The starting design is a nanobody set against a bacterial polymerase nucleotidyl transferase domain-containing protein.

Target: MKKKTQYISQLIRSYVNLIDPKSDVILYGSRARGDENKESDWDILILTDYPVDLQKERLFREKLYDLELETEEPFSIFIYPKIDWFSKQSITPFFNNVSREGIRI

Starting nanobody: QVQLQESGGGLVQPGGSLRLSCAASGFTFSDSHMYWVRQAPEKGLEWVSTILVKPSNKYYKESVKGRFTVSRDNAKNTLYLQMNSLKPEDAAQYYCATAMIGDDGDPTTYRGQGTQVTVSS

A model of the two together, with the target as the first chain:
């Protein structure tokens, strides 16, 4: 894993911990594969042990937005309860891509 | 018709072990990701573990990691959950489940009737 990817991933994990230290955080996409360019998004998936309503989702997004501003790195964020991820989402191309290339951070 | 039938639940003391089985039929088991969920009284469904089509790809809820082991036998169309070091908080109705595209083209979740796990002295 490249030094920048390791550094930004540690920051993402630490900021998510402020909301829910028990959540799983998965980096996927070009930053996880290592074929990114300078302007590539950081593709972030957060998986929770509980249902996520709009208020809870906003808490995660606002915290990561603070990090996005501080680092000047573009983030792309998806948040799912694990039950939805491993049920409805498990048959989607998105799930297959994350399962193949994702890195738990 | 997708059919999932769980078995192996029962009453066990804290620290004990149980092995759950899920017999599957009516679909191509080896092409499906399989998972376990559970439900305690007055709680919603809770994800426990998933095993992907490639059986070495396994995921666990954090609180069961190291204590539970999911496995599959594609020759027998059977999903397993080995539960060790059981705690009172593990008591629940356990369901095996899968998801696939339904007849109408929409994703559909299938689960069995469940098997009860009770942990008490």
């Amino acid at each position: 894993m490249k030094k920048k990817t390791q550094y930004i991933s540690q920051l993402i994990r630490s900021y998510v911990n402020l909301i829910d230290p028990k959540s799983d955080v998965i980096l996927y996409g070009s930053r996880a594969r290592g074929d990114e360019n300078k302007e590539s998004d950081w593709d972030i998936l957060i998986l929770t042990d509980y249902p996520v309503d709009l208020q809870k989702e906003r808490l995660f997004r606002e915290k990561l937005y603070d990090l996005e501003l501080e680092t000047e790195e573009p983030f792309s964020i998806f948040i799912y309860p694990k039950i939805d991820w491993f049920s409805k989402q498990s048959i989607t191309p998105f799930f297959n891509n994350v399962s193949r290339e994702g890195i738990r951070i | 018709q997708v059919q999932l039938q769980e078995s192996g639940g029962g009453l066990v003391q804290p620290g004990g072990s149980l092995r759950l089985s899920c017999a599957a039929s009516g679909f191509t088991f080896s092409d499906s990701h399989m998972y376990w969920v559970r439900q305690a009284p007055e709680k919603g469904l809770e994800w426990v573990s998933t095993i992907l089509v490639k059986p070495s790809n396994k995921y666990y809820k954090e609180s069961v990691k190291g204590r539970f082991t999911v496995s599959r036998d594609n020759a027998k169309n059977t999903l397993y959950l080995q539960m060790n070091s059981l705690k009172p908080e593990d008591a629940a109705q356990y369901y095996c489940a899968t998801a696939m595209i339904g007849d109408d083209g929409d994703p559909t979740t299938y689960r069995g009737q469940g098997t009860q796990v009770t942990v008490s002295s």

Residues are numbered sequentially, not by an antibody scheme. The nanobody sits on a mostly helical patch. Its framework residues V37, L45 and W47 gather around target I83, with W47 also reaching K82 and F86. In CDR1, H33 rests on target S90 and Y35 on S87. In CDR2, T50 and Y59 meet target F86, and L52 meets F95. In CDR3, I101 and P107 cover target I91. Binder K61 and E62 form salt bridges with target D49 and R104 respectively, while binder K65 puts a like charge near R104.

All structures and outcomes here come from a prediction model, and real binding may differ. Each candidate is made from, and compared with, the best design so far, called the parent.

Q: What does L52F do in the binder's CDR2?

A: Computed binding goes down. Leucine lies against target F95, but with phenylalanine the model finds no reliable placement. Aromatic rings often pair well, yet this spot may not suit a ring's shape.

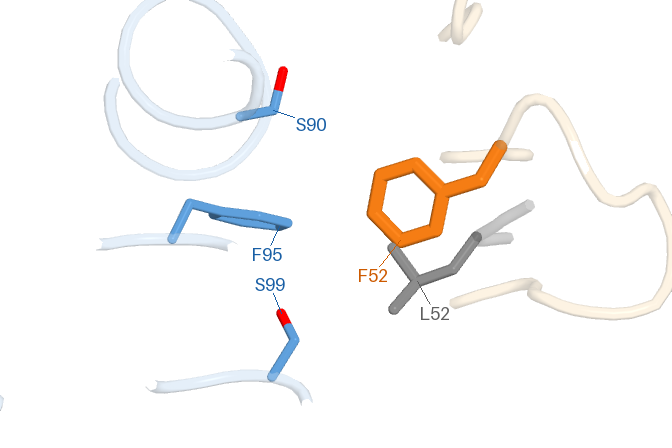
L52F, with the old side chain gray, the new one orange, and target S90, F95 and S99 blue. Here and below, any dashes link polar atoms that lie close in one sampled model; only those that persist from model to model count as bonds in the text.

Q: How does Y59N, also in CDR2, fare?

A: It is predicted to bind more weakly. Tyrosine leans on target F86, whereas the asparagine candidate has no dependable pose. A short, polar amide probably cannot replace the ring's broad surface.

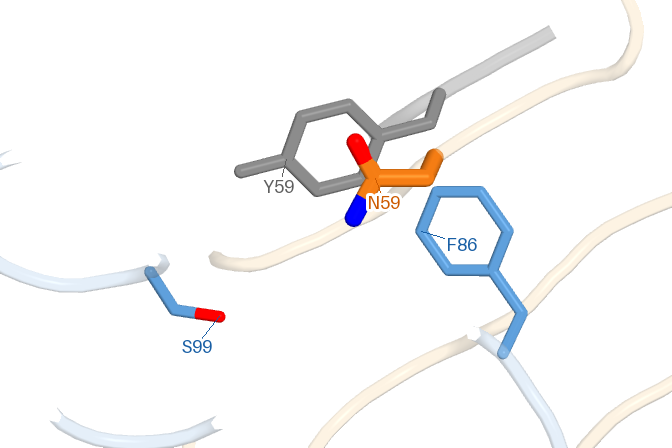
Y59N beside target F86 and S99.

Q: What follows from Y35F in CDR1?

A: Computed binding is about the same, and the parent stays. Either ring rests against target S87, suggesting that the tyrosine hydroxyl contributes little.

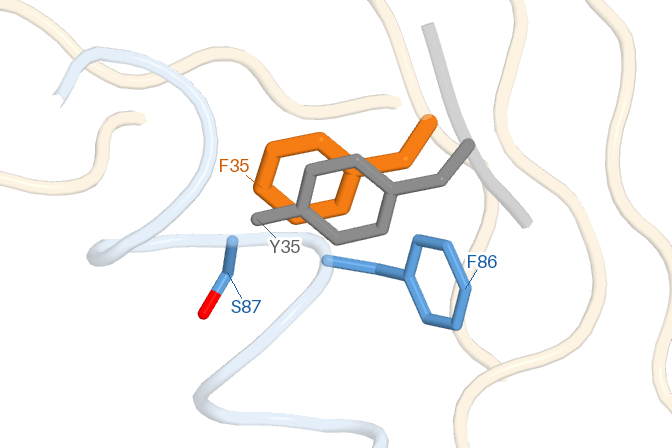
Y35F with target F86 and S87.

Q: And M100I, in CDR3?

A: The predicted effect is negative. Methionine only grazes target I91, yet isoleucine leaves the binding arrangement uncertain. So faint a contact does not explain the loss, though branching near the backbone might alter the loop.

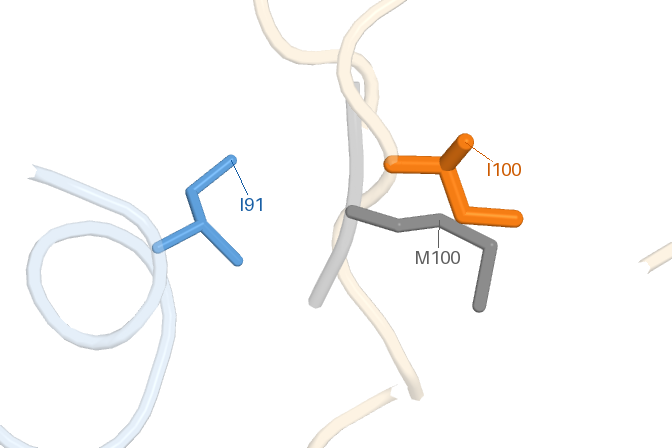
M100I near target I91.

Q: What happens when L52Y is paired with T109I in CDR3?

A: The pair gives a predicted loss. In the parent, L52 contacts target F95 and T109 brushes target K88; the candidate cannot be placed with confidence. Tyrosine may share phenylalanine's difficulty at 52, but the changes cannot be judged separately.

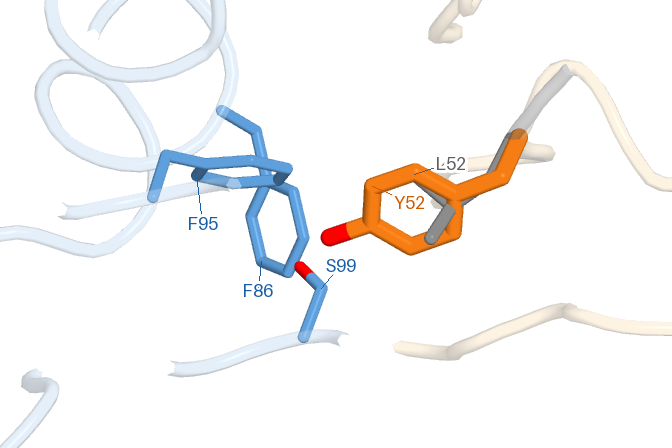
L52Y laid onto the parent's pose, with target F86, F95 and S99.

Q: How does the model respond to T50F in CDR2?

A: It rates the candidate less likely to bind. The small threonine fits against target F86, and no convincing pose emerges with phenylalanine. The ring plausibly crowds a spot already shared with binder W47 and Y59.

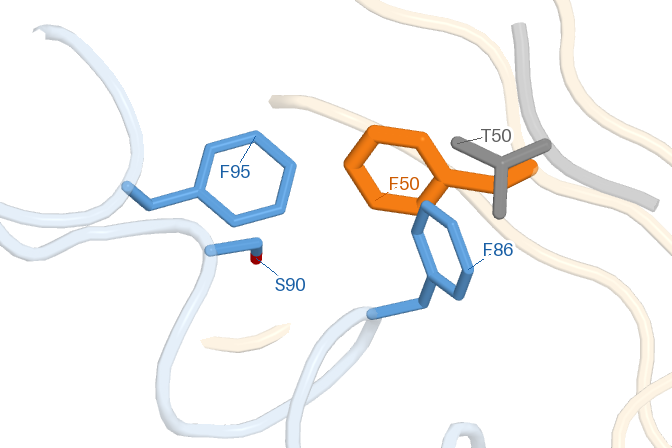
T50F among target F86, S90 and F95.

Q: What do L52H and M100D do together?

A: Computed binding falls. Leucine's packing on target F95 and methionine's light touch on target I91 give way to an unsettled pose. Both changes bring polar groups toward greasy surfaces, a possible cost, though neither can be singled out.

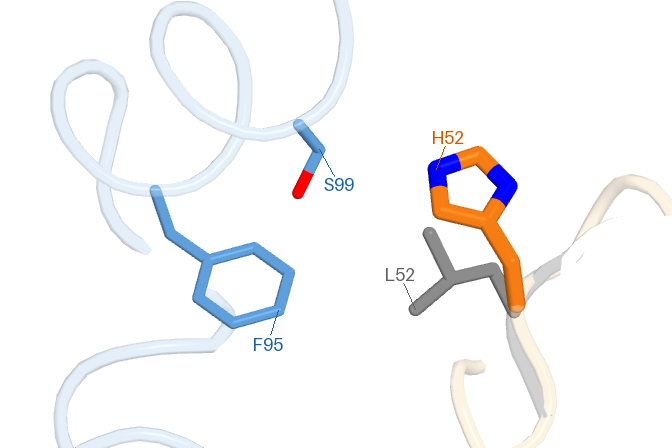
L52H overlaid on the parent's pose, near target F95 and S99.

Q: What about L52D alone?

A: This candidate is predicted to bind more weakly. Leucine's contact with target F95 has no clear successor, since the pose is unreliable. Aspartate is costly to strip of water, and a phenyl ring probably offers little in return.

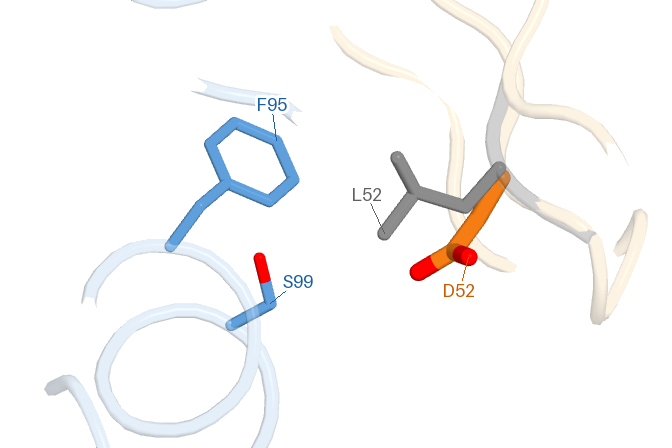
L52D placed on the parent's pose, with target F95 and S99.

Q: What comes of T108V in CDR3?

A: Computed binding goes up, and this candidate becomes the parent. Neither threonine nor valine keeps a steady contact with the target, so contacts do not explain the gain. Exchanging a hydroxyl for a methyl may influence how the loop sits.

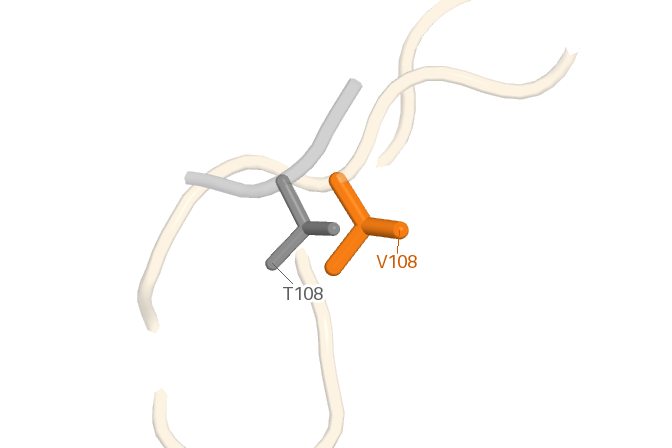
T108V, with no target residue close enough to draw.

Q: With V108 in place, what does T109E do next door?

A: The predicted effect is negative, so threonine stays. Both side chains only skim target S87. The added charge may be unwelcome in this setting, but the contacts reveal no cause.

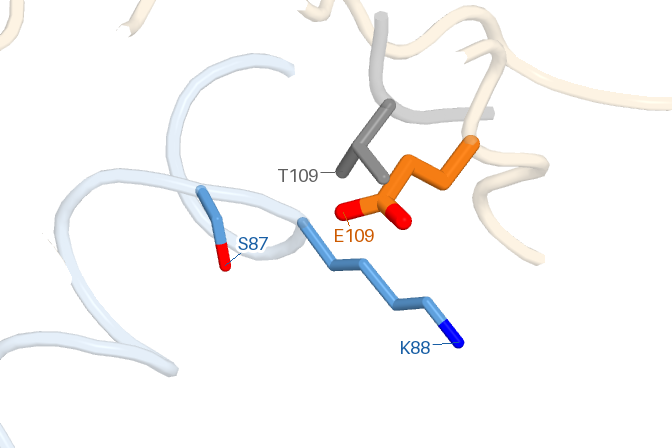
T109E beside target S87 and K88.

Q: How do H33N and Y35I fare together in CDR1?

A: The candidate is predicted to bind more tightly, and both changes carry forward. In the parent, H33 lies against target S90 and F95; N33 instead hydrogen-bonds to the side chain and backbone of S90. Y35 touches target F86 and S87, while the smaller I35 keeps only S87. Binder T50 also gains a hydrogen bond to the backbone of target F86. Smaller side chains may let these polar groups line up, although neither change can be credited alone.

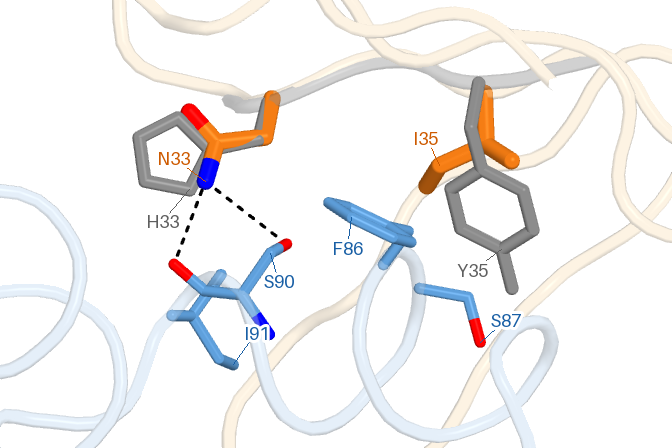
H33N and Y35I, with the old binder laid onto the new pose, near target F86, S87, S90 and I91.

Q: What does T109E do in this new parent?

A: Computed binding holds roughly level, and the change is not kept. T109 now sits against target S87 and K88, while glutamate retains only K88, with no salt bridge despite the opposite charges. The same change can evidently have different predicted effects in different parents.

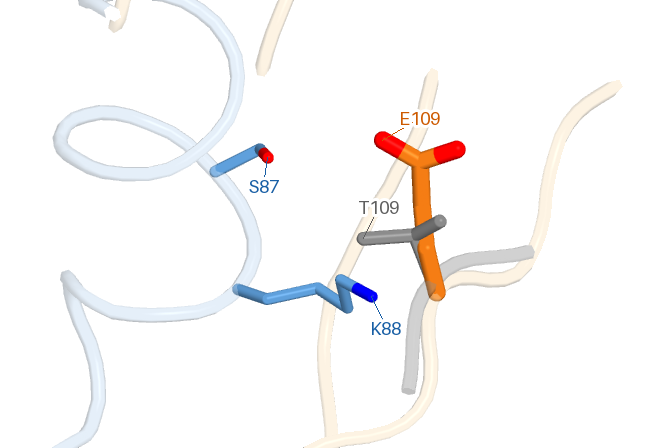
T109E with target S87 and K88.

Q: What is the effect of Y59T in CDR2?

A: It brings a large predicted loss. In this parent, Y59 spans target F86 and F95 and hydrogen-bonds to target S99. With threonine, the model cannot settle on a pose. Like asparagine earlier, threonine probably lacks the reach and flat surface needed here.

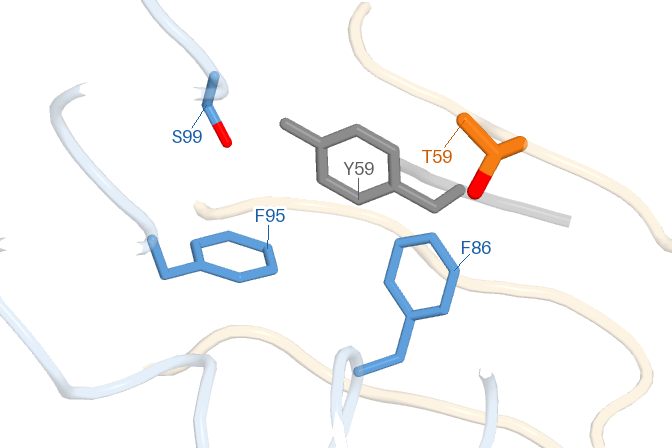
Y59T facing target F86, F95 and S99.

Q: How does L52I compare with the parent?

A: It is more likely to bind, by the model, and becomes the parent. Isoleucine contacts target F95 just as leucine does, so the partner alone does not explain the gain. The side chains match in size and branch differently, which may give a snugger fit. Given the predicted losses with rings and aspartate, this position seems to prefer a medium aliphatic residue.

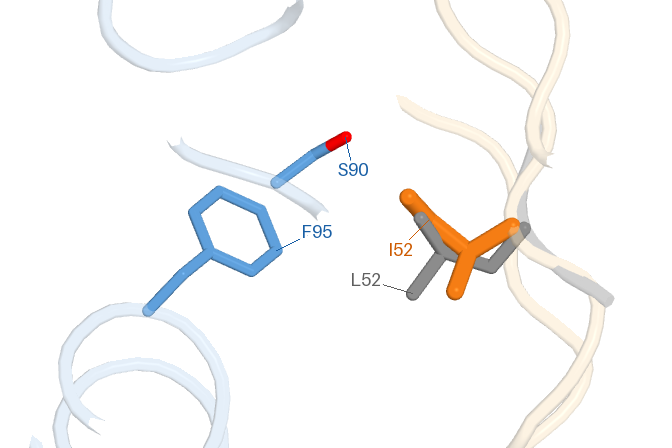
L52I next to target S90 and F95.

Q: What happens with T50V?

A: Computed binding drops, and T50 remains. Valine still nestles against target F86 but has no hydroxyl to bond with its backbone. Elsewhere, binder I35 gains contact with F86, binder Y59 loses its hydrogen bond to target S99, and binder T109 leaves target S87 and K88. Together with T50F, this suggests that both threonine's size and its hydroxyl matter.

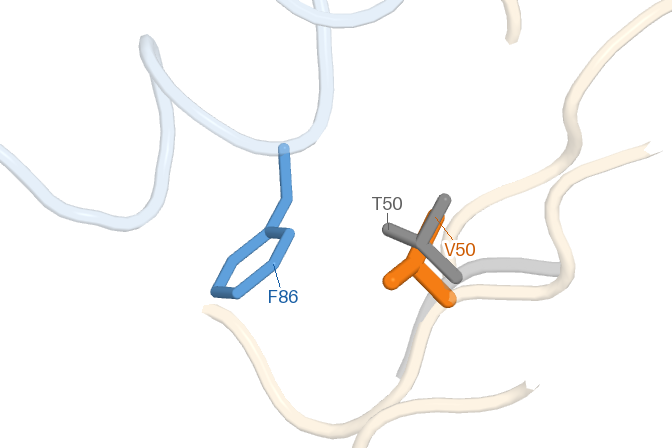
T50V against target F86.

Q: What does T109Q do in CDR3?

A: The result is a predicted loss, so the parent stands. Threonine rests on target S87 and K88; glutamine keeps K88 and hydrogen-bonds to S87. Meanwhile, binder A99 loses its contact with target I91. The new polar bond may not repay that lost hydrophobic packing.

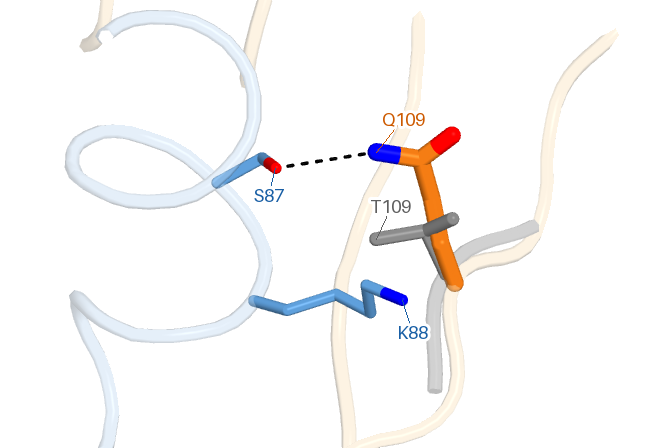
T109Q alongside target S87 and K88.

The best design overall carries H33N, Y35I, L52I and T108V. It is predicted to bind far more tightly than the start, although confidence in its modelled interface is only moderate.

Final nanobody: QVQLQESGGGLVQPGGSLRLSCAASGFTFSDSNMIWVRQAPEKGLEWVSTIIVKPSNKYYKESVKGRFTVSRDNAKNTLYLQMNSLKPEDAAQYYCATAMIGDDGDPVTYRGQGTQVTVSS

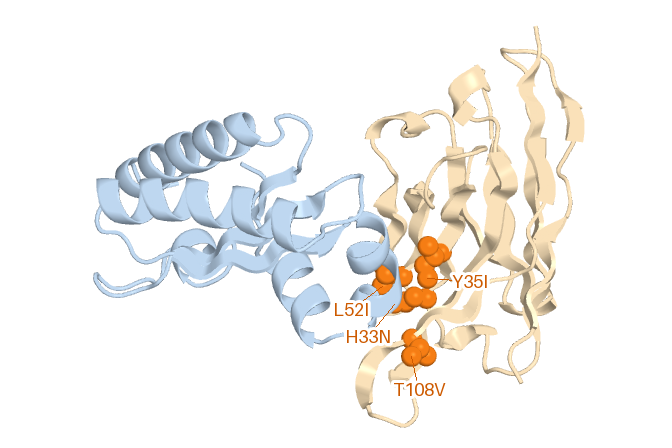
The whole final complex, with the target pale blue, the binder pale orange, and side chains that differ from the start as orange spheres.

Against this target, the predictions favor close hydrophobic packing supported by well-placed hydrogen bonds. Around target F86 and F95, they favor binder Y59 for its ring and reach to target S99, a small hydroxyl-bearing T50, and an aliphatic I52. In CDR1 they favor N33 and I35 as a pair, with the amide bonding to target S90 and the isoleucine resting on S87. V108 is favored too, without a steady contact.

Other binder positions carry the modelled interface but are untested: V37, L45 and W47 around target I83, K61 opposite target D49, and A99, I101 and P107 on target I91. The predictions argue against rings or a negative charge at binder position 52, short polar residues at 59, and nonpolar replacements at 50. They also favor keeping M100 and T109, where no candidate with a replacement improves on its parent.